The target is a bacterial (2Fe-2S)-binding protein: MPLLDVEGFGTIDADDGTRLVNAVRATGADIGHRCGGQAKCTTCRVTFSEGEPGPMTRAEYDKLAQTNALGDYRLACQIRVDRPMTVTPLMLAEEMGWDNPGPEPAADVEPEAQWHEREALASEE

The starting design is a 92-residue minibinder: NKEKEFMKYFIEKLKELGGKGAKFAKFYELNDNMDGQSFIYTFLFEFKDDEDEELKKHMKWFKENDDNLDMEKEEHFKKFQKLMMLFLEKLQ

This is the structural model for those sequences.
């Protein structure tokens, strides 16, 4: 069971393959997921200090590229916990003044649970 | 591009409203990585349960079409603009 450390909220043992946004929520953090985990809102922004995976889903890559955010942060709704990870959520509902962090994300990554090397994603643009 | 130009216009109108509008505008300006789709999901879906039938109709359209949304298509861009302007009315 990979260990997930969420800065400001503590650590948990996450089941291998758990959706990162849901593992972060399990620590009690009110990380944003305003689109319900569809890579449309970017409120599930995290930075990694340990364990950042290289590959991305098409949805994550495209959204970060369209908004000129590649390299700035990752979308927790598009990542599975498959190794020890340390993350910092960048948008929390209370700090943002939202009534809630958003609709609950599904257990599995959506819209497409397939990861590709970033070079391959870039060349298909 | 025309989406970016429209968003600049929209944000200026939000600032003029004050209150919630000014808070939304401030957040948008502090986040260089935000586009109109992100803005709708982040802030404007909080109004989706409003009883305003015109707003509900446009929110429904957006939800049904956001996977295929193309701001280069005139019809899509006009629907997006209309939705955003309806939200401005609700904030007054």
């Amino acid at each position: 069971m990979p260990l997930l450390d969420v800065e400001g909220f503590g650590t948990i043992d996450a089941d291998d393959g758990t959706r990162l946004v849901n593992a972060v929520r399990a620590t009690g953090a009110d990380i944003g997921h305003r689109c319900g985990g569809q890579a449309k809102c970017t409120t599930c922004r995290v930075t990694f200090s340990e364990g950042e995976p290289g590959p991305m889903t098409r949805a994550e890559y495209d959204k970060l590229a369209q908004t000129n955010a590649l390299g700035d942060y990752r979308l927790a709704c598009q990542i599975r916990v498959d190794r020890p990870m340390t993350v910092t959520p960048l948008m929390l509902a209370e700090e943002m003044g939202w009534d809630n962090p958003g609709p609950e994300p599904a257990a599995d990554v959506e819209p497409e649970a397939q990861w590709h090397e970033r070079e391959a994603l870039a060349s298909e643009e | 591009n025309k989406e970016k130009e429209f968003m600049k216009y929209f944000i200026e109108k939000l600032k003029e409203l004050g209150g919630k509008g000014a808070k939304f505008a401030k957040f948008y300006e502090l986040n260089d990585n935000m586009d109109g789709q992100s803005f709708i999901y982040t802030f404007l879906f909080e109004f989706k349960d409003d009883e305003d039938e015109e707003l509900k109709k446009h929110m429904k359209w957006f939800k049904e079409n956001d996977d295929n949304l193309d701001m280069e298509k005139e019809e899509h861009f006009k629907k997006f603009q209309k939705l955003m302007m309806l939200f401005l009315e609700k904030l007054q």

The site is mostly loop. It presents the positively charged R34, K40, R45 and K63, the nonpolar M91, M96 and W98, and a stretch running from D99 to P103. The binder meets it with its second and third helices and nearby loops. All structures and outcomes here are model predictions, and experiments might show different effects on binding. Every substitution is in the binder, and each mutant is made from, and compared with, the best design so far.

The first mutant combines K23->R and T42->I. K23 has no lasting target contact, while T42 lies against target T43 and W98 and hydrogen-bonds to target R34 through its backbone. The pair is predicted to boost binding and is kept. I42 retains the backbone bond and the W98 contact, R23 grazes target M96 and G97, and binder F45 gains contact with target N100 and G102. A more hydrophobic side chain may suit the tryptophan, though neither substitution is tested alone.

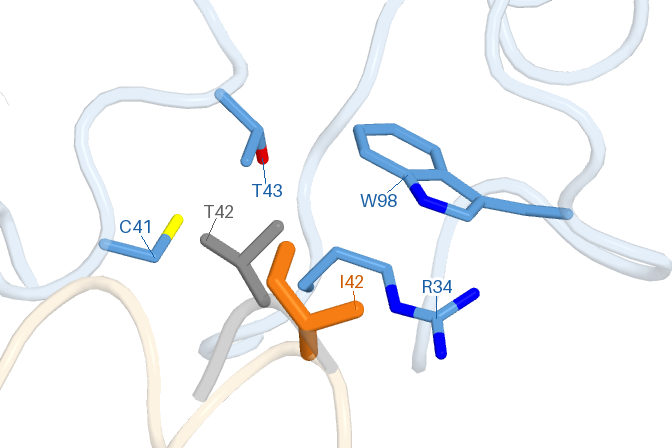
T42->I near target R34, C41, T43 and W98, with the old side chain gray, the new one orange and target residues blue. The close-ups each come from a single predicted structure, whose polar contacts are dashed; some don't hold up in repeat predictions, and the text doesn't count them.

F45->V and E46->Q alter neighbors on the third helix. F45 rests on target R34, N100, G102 and P103, and E46 forms a salt bridge with R34. The mutant scores far below the best design so far. Valine reaches only R34 and G102, and glutamine gives up the salt bridge, so lost surface and lost charge may both matter.

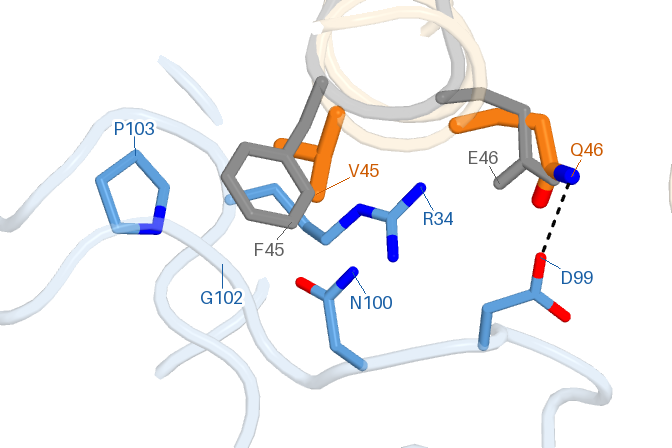
F45->V and E46->Q beside target R34, D99, N100, G102 and P103.

Q37->M, I42->A and F45->D replace a hydrogen-bond partner of target K63 and the side chains lying on target W98 and the N100 loop. The calculation strongly disfavors them. M37 loses the bond, A42 no longer reaches W98, and D45 touches only P103. Binder D35 also loses its salt bridge to K63. Stripping hydrophobic bulk from the helix probably loosens its fit.

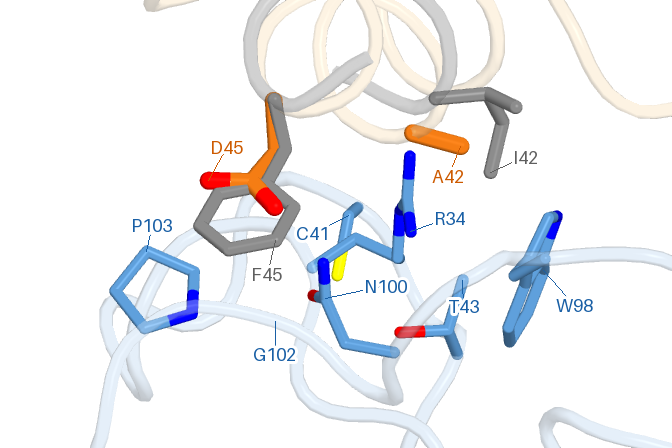
F45->D and I42->A with target R34, W98 and the N100 loop.

Q37->E, F45->I and E46->M again exchange the K63 partner, the ring and the R34 salt bridge. They are predicted to diminish binding sharply. E37 only brushes target K63 despite its complementary charge, M46 only brushes R34, and I45 misses N100 and G102. Hydrophobicity alone seems a poor replacement for a broad ring.

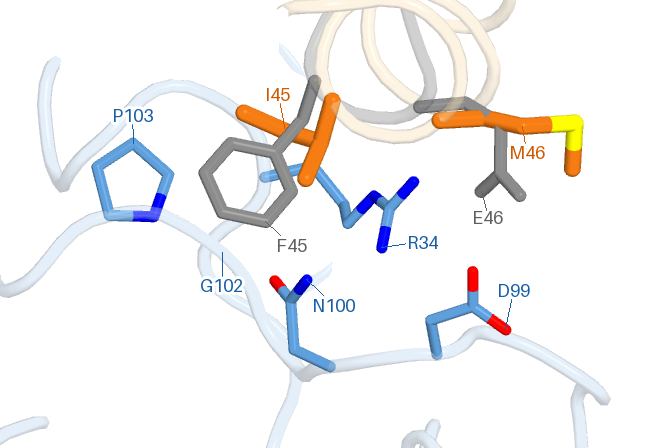
F45->I and E46->M facing target R34 and the D99 to P103 stretch.

F27->M changes a second-helix residue nestled against target M91, M96 and W98. It comes with D32->P and G36->S, at positions without stable target contacts. This mutant scores above the best design so far and replaces it. M27 keeps the same partners, the backbone of P32 hydrogen-bonds to target R45, and S36 stays unengaged. Proline may steady the loop, while flexible methionine may adapt well to the nonpolar patch.

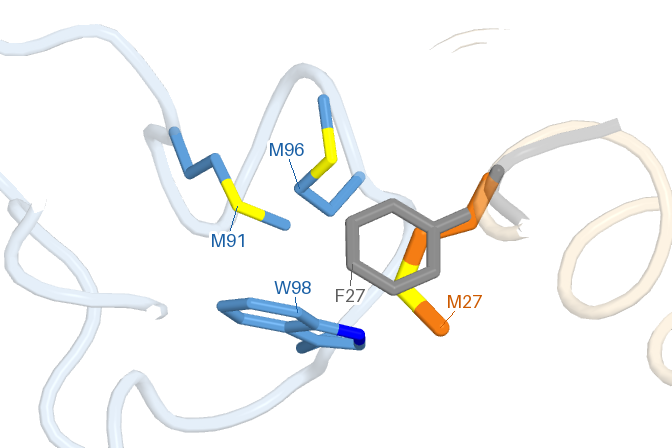
F27->M among target M91, M96 and W98.

In F24->L, F45->V and D66->L, the outgoing residues are a ring skimming target W98, the ring on the N100 loop, and a salt-bridge partner of target K40. The set is predicted to be very harmful. L24 still skims W98, but V45 touches only R34 and L66 leaves the interface. Extra contacts from binder E46 apparently fail to compensate.

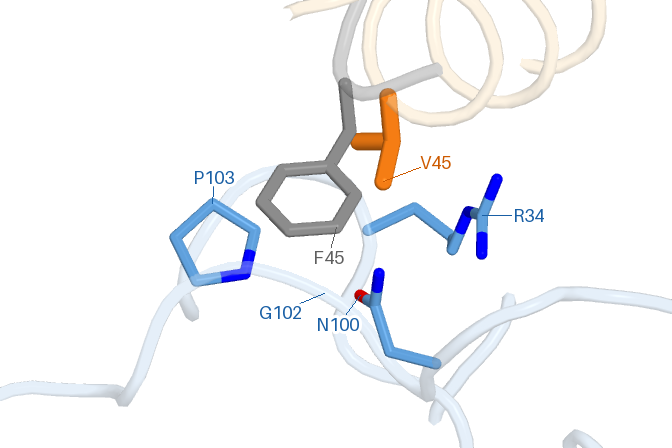
F45->V against target R34, N100, G102 and P103.

F24->M is paired with D35->I, in a loop where the aspartate bridges to target K63 and leans on T67. The result scores far below the best design so far. M24 remains marginal. I35 meets target Q66 and T67 but cannot pair with the lysine, and binder S38 loses its own bond to K63. Disruption of this polar network is the likely cost.

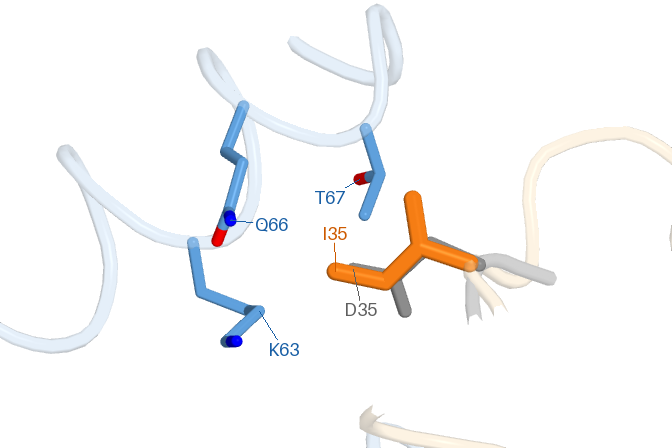
D35->I near target K63, Q66 and T67.

Y41->L and F45->I remove adjacent rings from the third helix, the tyrosine having covered target C35, K40 and C41. The calculation strongly disfavors the pair. No reliable bound arrangement emerges, so new contacts cannot be read, but the result agrees with the earlier losses of the ring at 45.

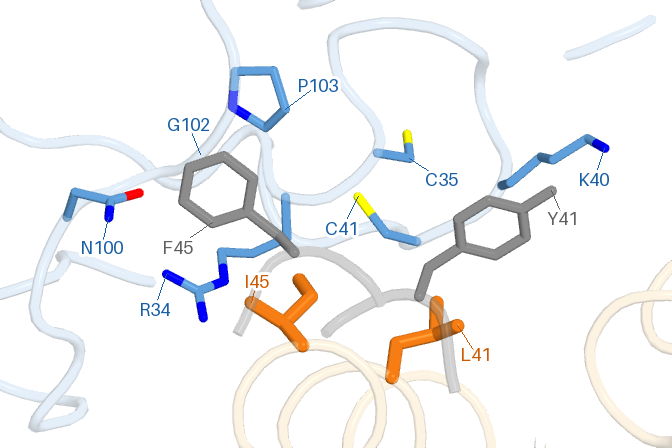
Y41->L and F45->I with target R34, C35, K40, C41 and the N100 loop.

N33->Y and D67->Y enlarge loop residues, one touching target A69 and the other salt-bridged to target K40. They are predicted to diminish binding. Y33 spreads over target N68, A69, D72 and Y73 and hydrogen-bonds to D72, while Y67 lies against K40 without a charge to offer. Added contact does not ensure a better prediction.

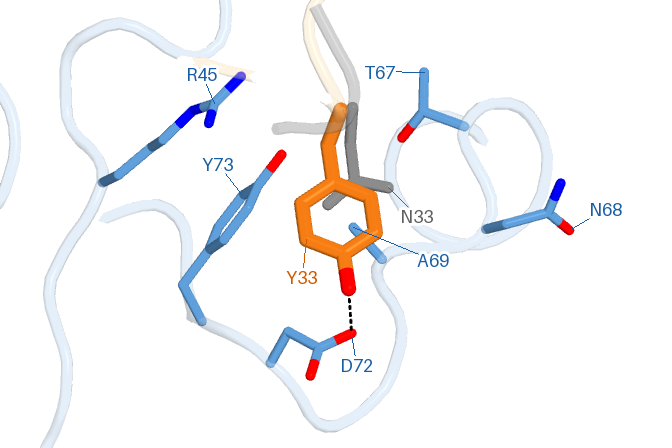
N33->Y beside target N68, A69, D72 and Y73.

N33->Y returns with E46->M, which replaces the acid paired with target R34. The combination is predicted to be harmless but no improvement, and is not kept. Y33 makes the same contacts as before, and M46 merely grazes R34. That salt bridge thus appears dispensable here, pointing to position 45 in the earlier mutants that changed both. D67->Y becomes the likelier culprit in the preceding mutant, although effects could be cancelling.

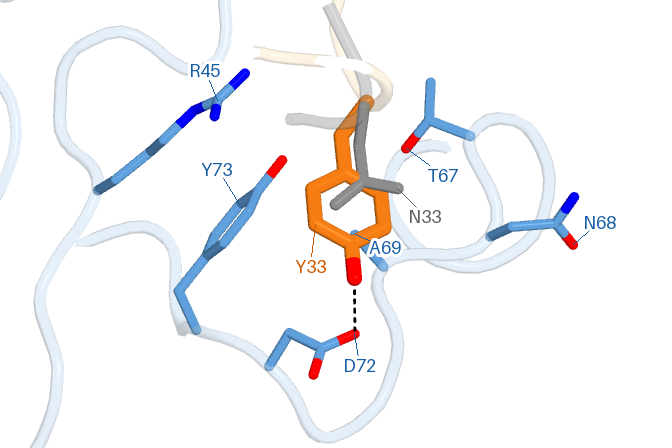
N33->Y with the target's T67 to Y73 region and R45.

R23->H changes a residue skirting target E94, M96 and G97, and D35->E lengthens the partner of target K63. The mutant scores far below the best design so far, and the model cannot place it with confidence. Since the charge at 35 is preserved, aspartate's shorter reach may matter, but the histidine could also be responsible.

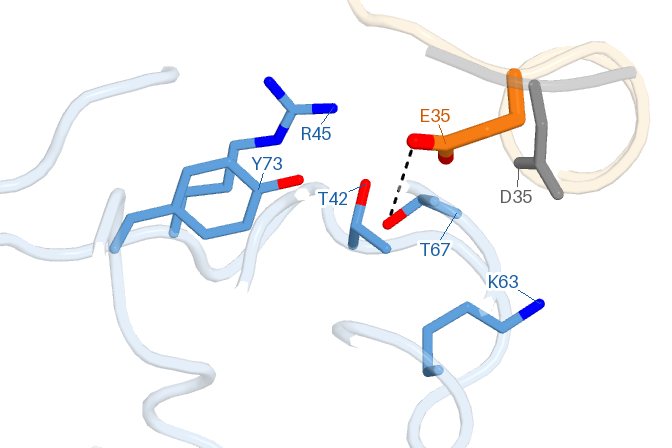
D35->E near target R45, K63, T67 and Y73.

R23->E reverses the charge beside target E94, while D66->P replaces a partner of target K40. Predicted binding diminishes greatly, again without a dependable placement. Repulsion from E94, loss of the salt bridge and backbone strain from proline are all possible causes.

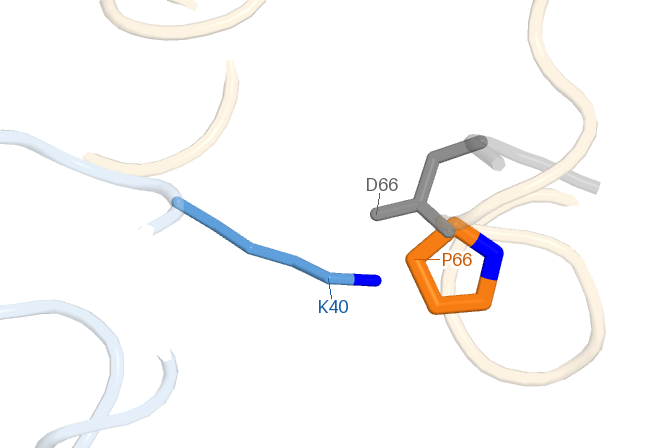
D66->P near target K40, with the mutant laid onto the earlier design's pose.

F43->L and K56->Q fall in the third and fourth helices, where neither residue holds a target contact. The calculation strongly favors this mutant, which becomes the best design so far. Neither new residue engages the target, so contacts do not explain the gain; a change in the binder's own packing is one possibility.

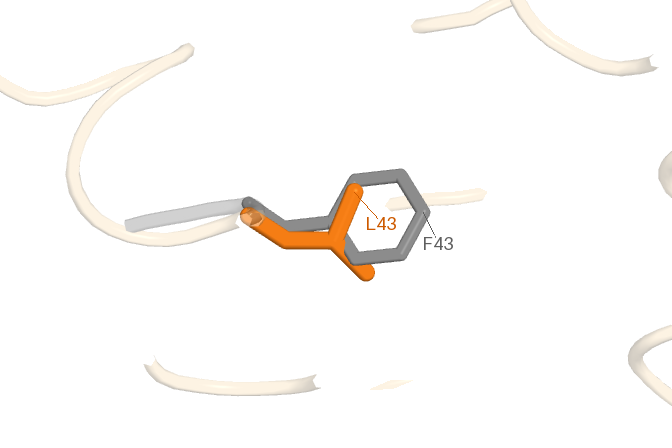
F43->L, with no target residue close enough to be drawn.

K2->R and L30->I alter residues with no persistent target contact, and F24->Y alters the ring grazing target R34 and W98. The set is predicted to be helpful and is carried forward. Y24 hydrogen-bonds to R34 and settles against W98, I30 brushes target M96, and R2 stays clear. Binder K20 gains a salt bridge to target D99, and binder R23 bonds to the backbone of target G97. The new hydroxyl plausibly anchors the second helix.

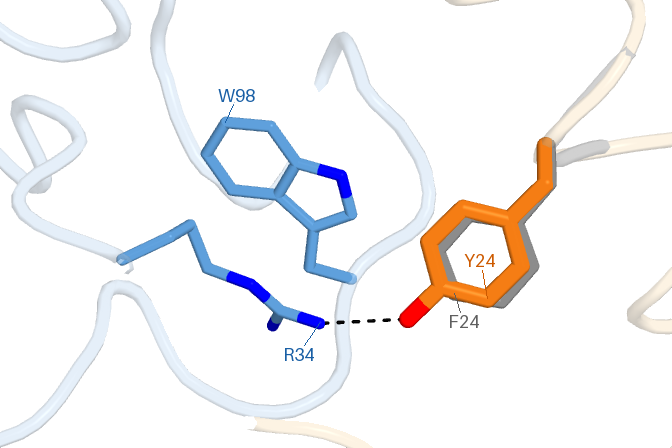
F24->Y with target R34 and W98.

R23->L, Y41->M and F45->Y replace the G97 partner, the cover over target C35, K40 and C41, and the ring on the N100 loop. The mutant scores about level and is set aside. L23 loses the hydrogen bond and M41 loses C35, but Y45 keeps all of phenylalanine's partners, supporting a preference for an aromatic ring there.

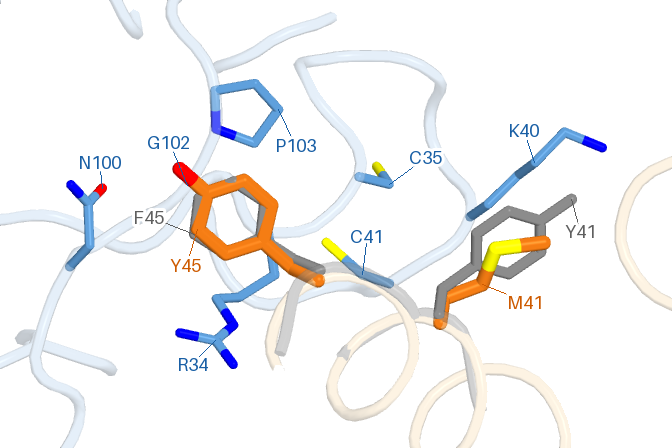
F45->Y and Y41->M with target R34, C35, K40, C41 and the N100 loop.

Q37->W enlarges a residue now only skimming target K40 and K63, and D67->Q neutralizes a salt-bridge partner of K40. Predicted binding is essentially unchanged, and the pair is not adopted. Both new side chains make only glancing contact, suggesting that these positions are peripheral.

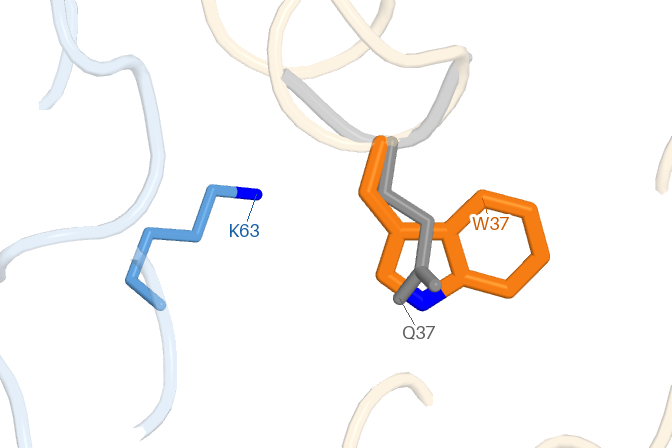
Q37->W beside target K63.

The best design overall carries K2->R, K23->R, F24->Y, F27->M, L30->I, D32->P, G36->S, T42->I, F43->L and K56->Q. It scores far above the start, and its interface is predicted with confidence.

Its sequence is: NREKEFMKYFIEKLKELGGKGARYAKMYEINPNMDSQSFIYILLFEFKDDEDEELQKHMKWFKENDDNLDMEKEEHFKKFQKLMMLFLEKLQ

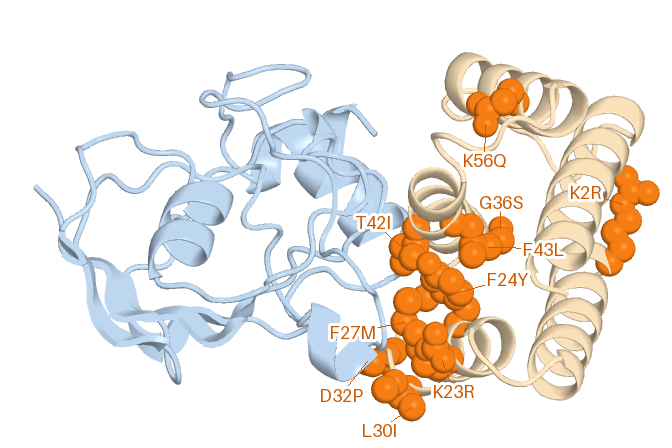
The final complex, with the target pale blue, the binder pale orange and side chains that differ from the start as orange spheres.

The predictions favor a binder that covers target M91, M96 and W98 with nonpolar side chains, here M27 and I42, and surrounds target R34 with a hydrogen-bonding tyrosine at 24 and an aromatic ring at 45 that extends over N100 to P103. They favor aspartates at 35 and 66, facing target K63 and K40, with proline at 32 near target R45 and tyrosine or methionine at 41 over target C41. L43 and Q56 are worth retaining together, although they lie off the interface.

Binder positions 37, 46 and 67 look more forgiving in some combinations. The changes to avoid are non-aromatic residues at 45 and replacement of D35 or D66, which appear only in strongly disfavored mutants. Because substitutions always come in groups, each of these preferences remains an inference.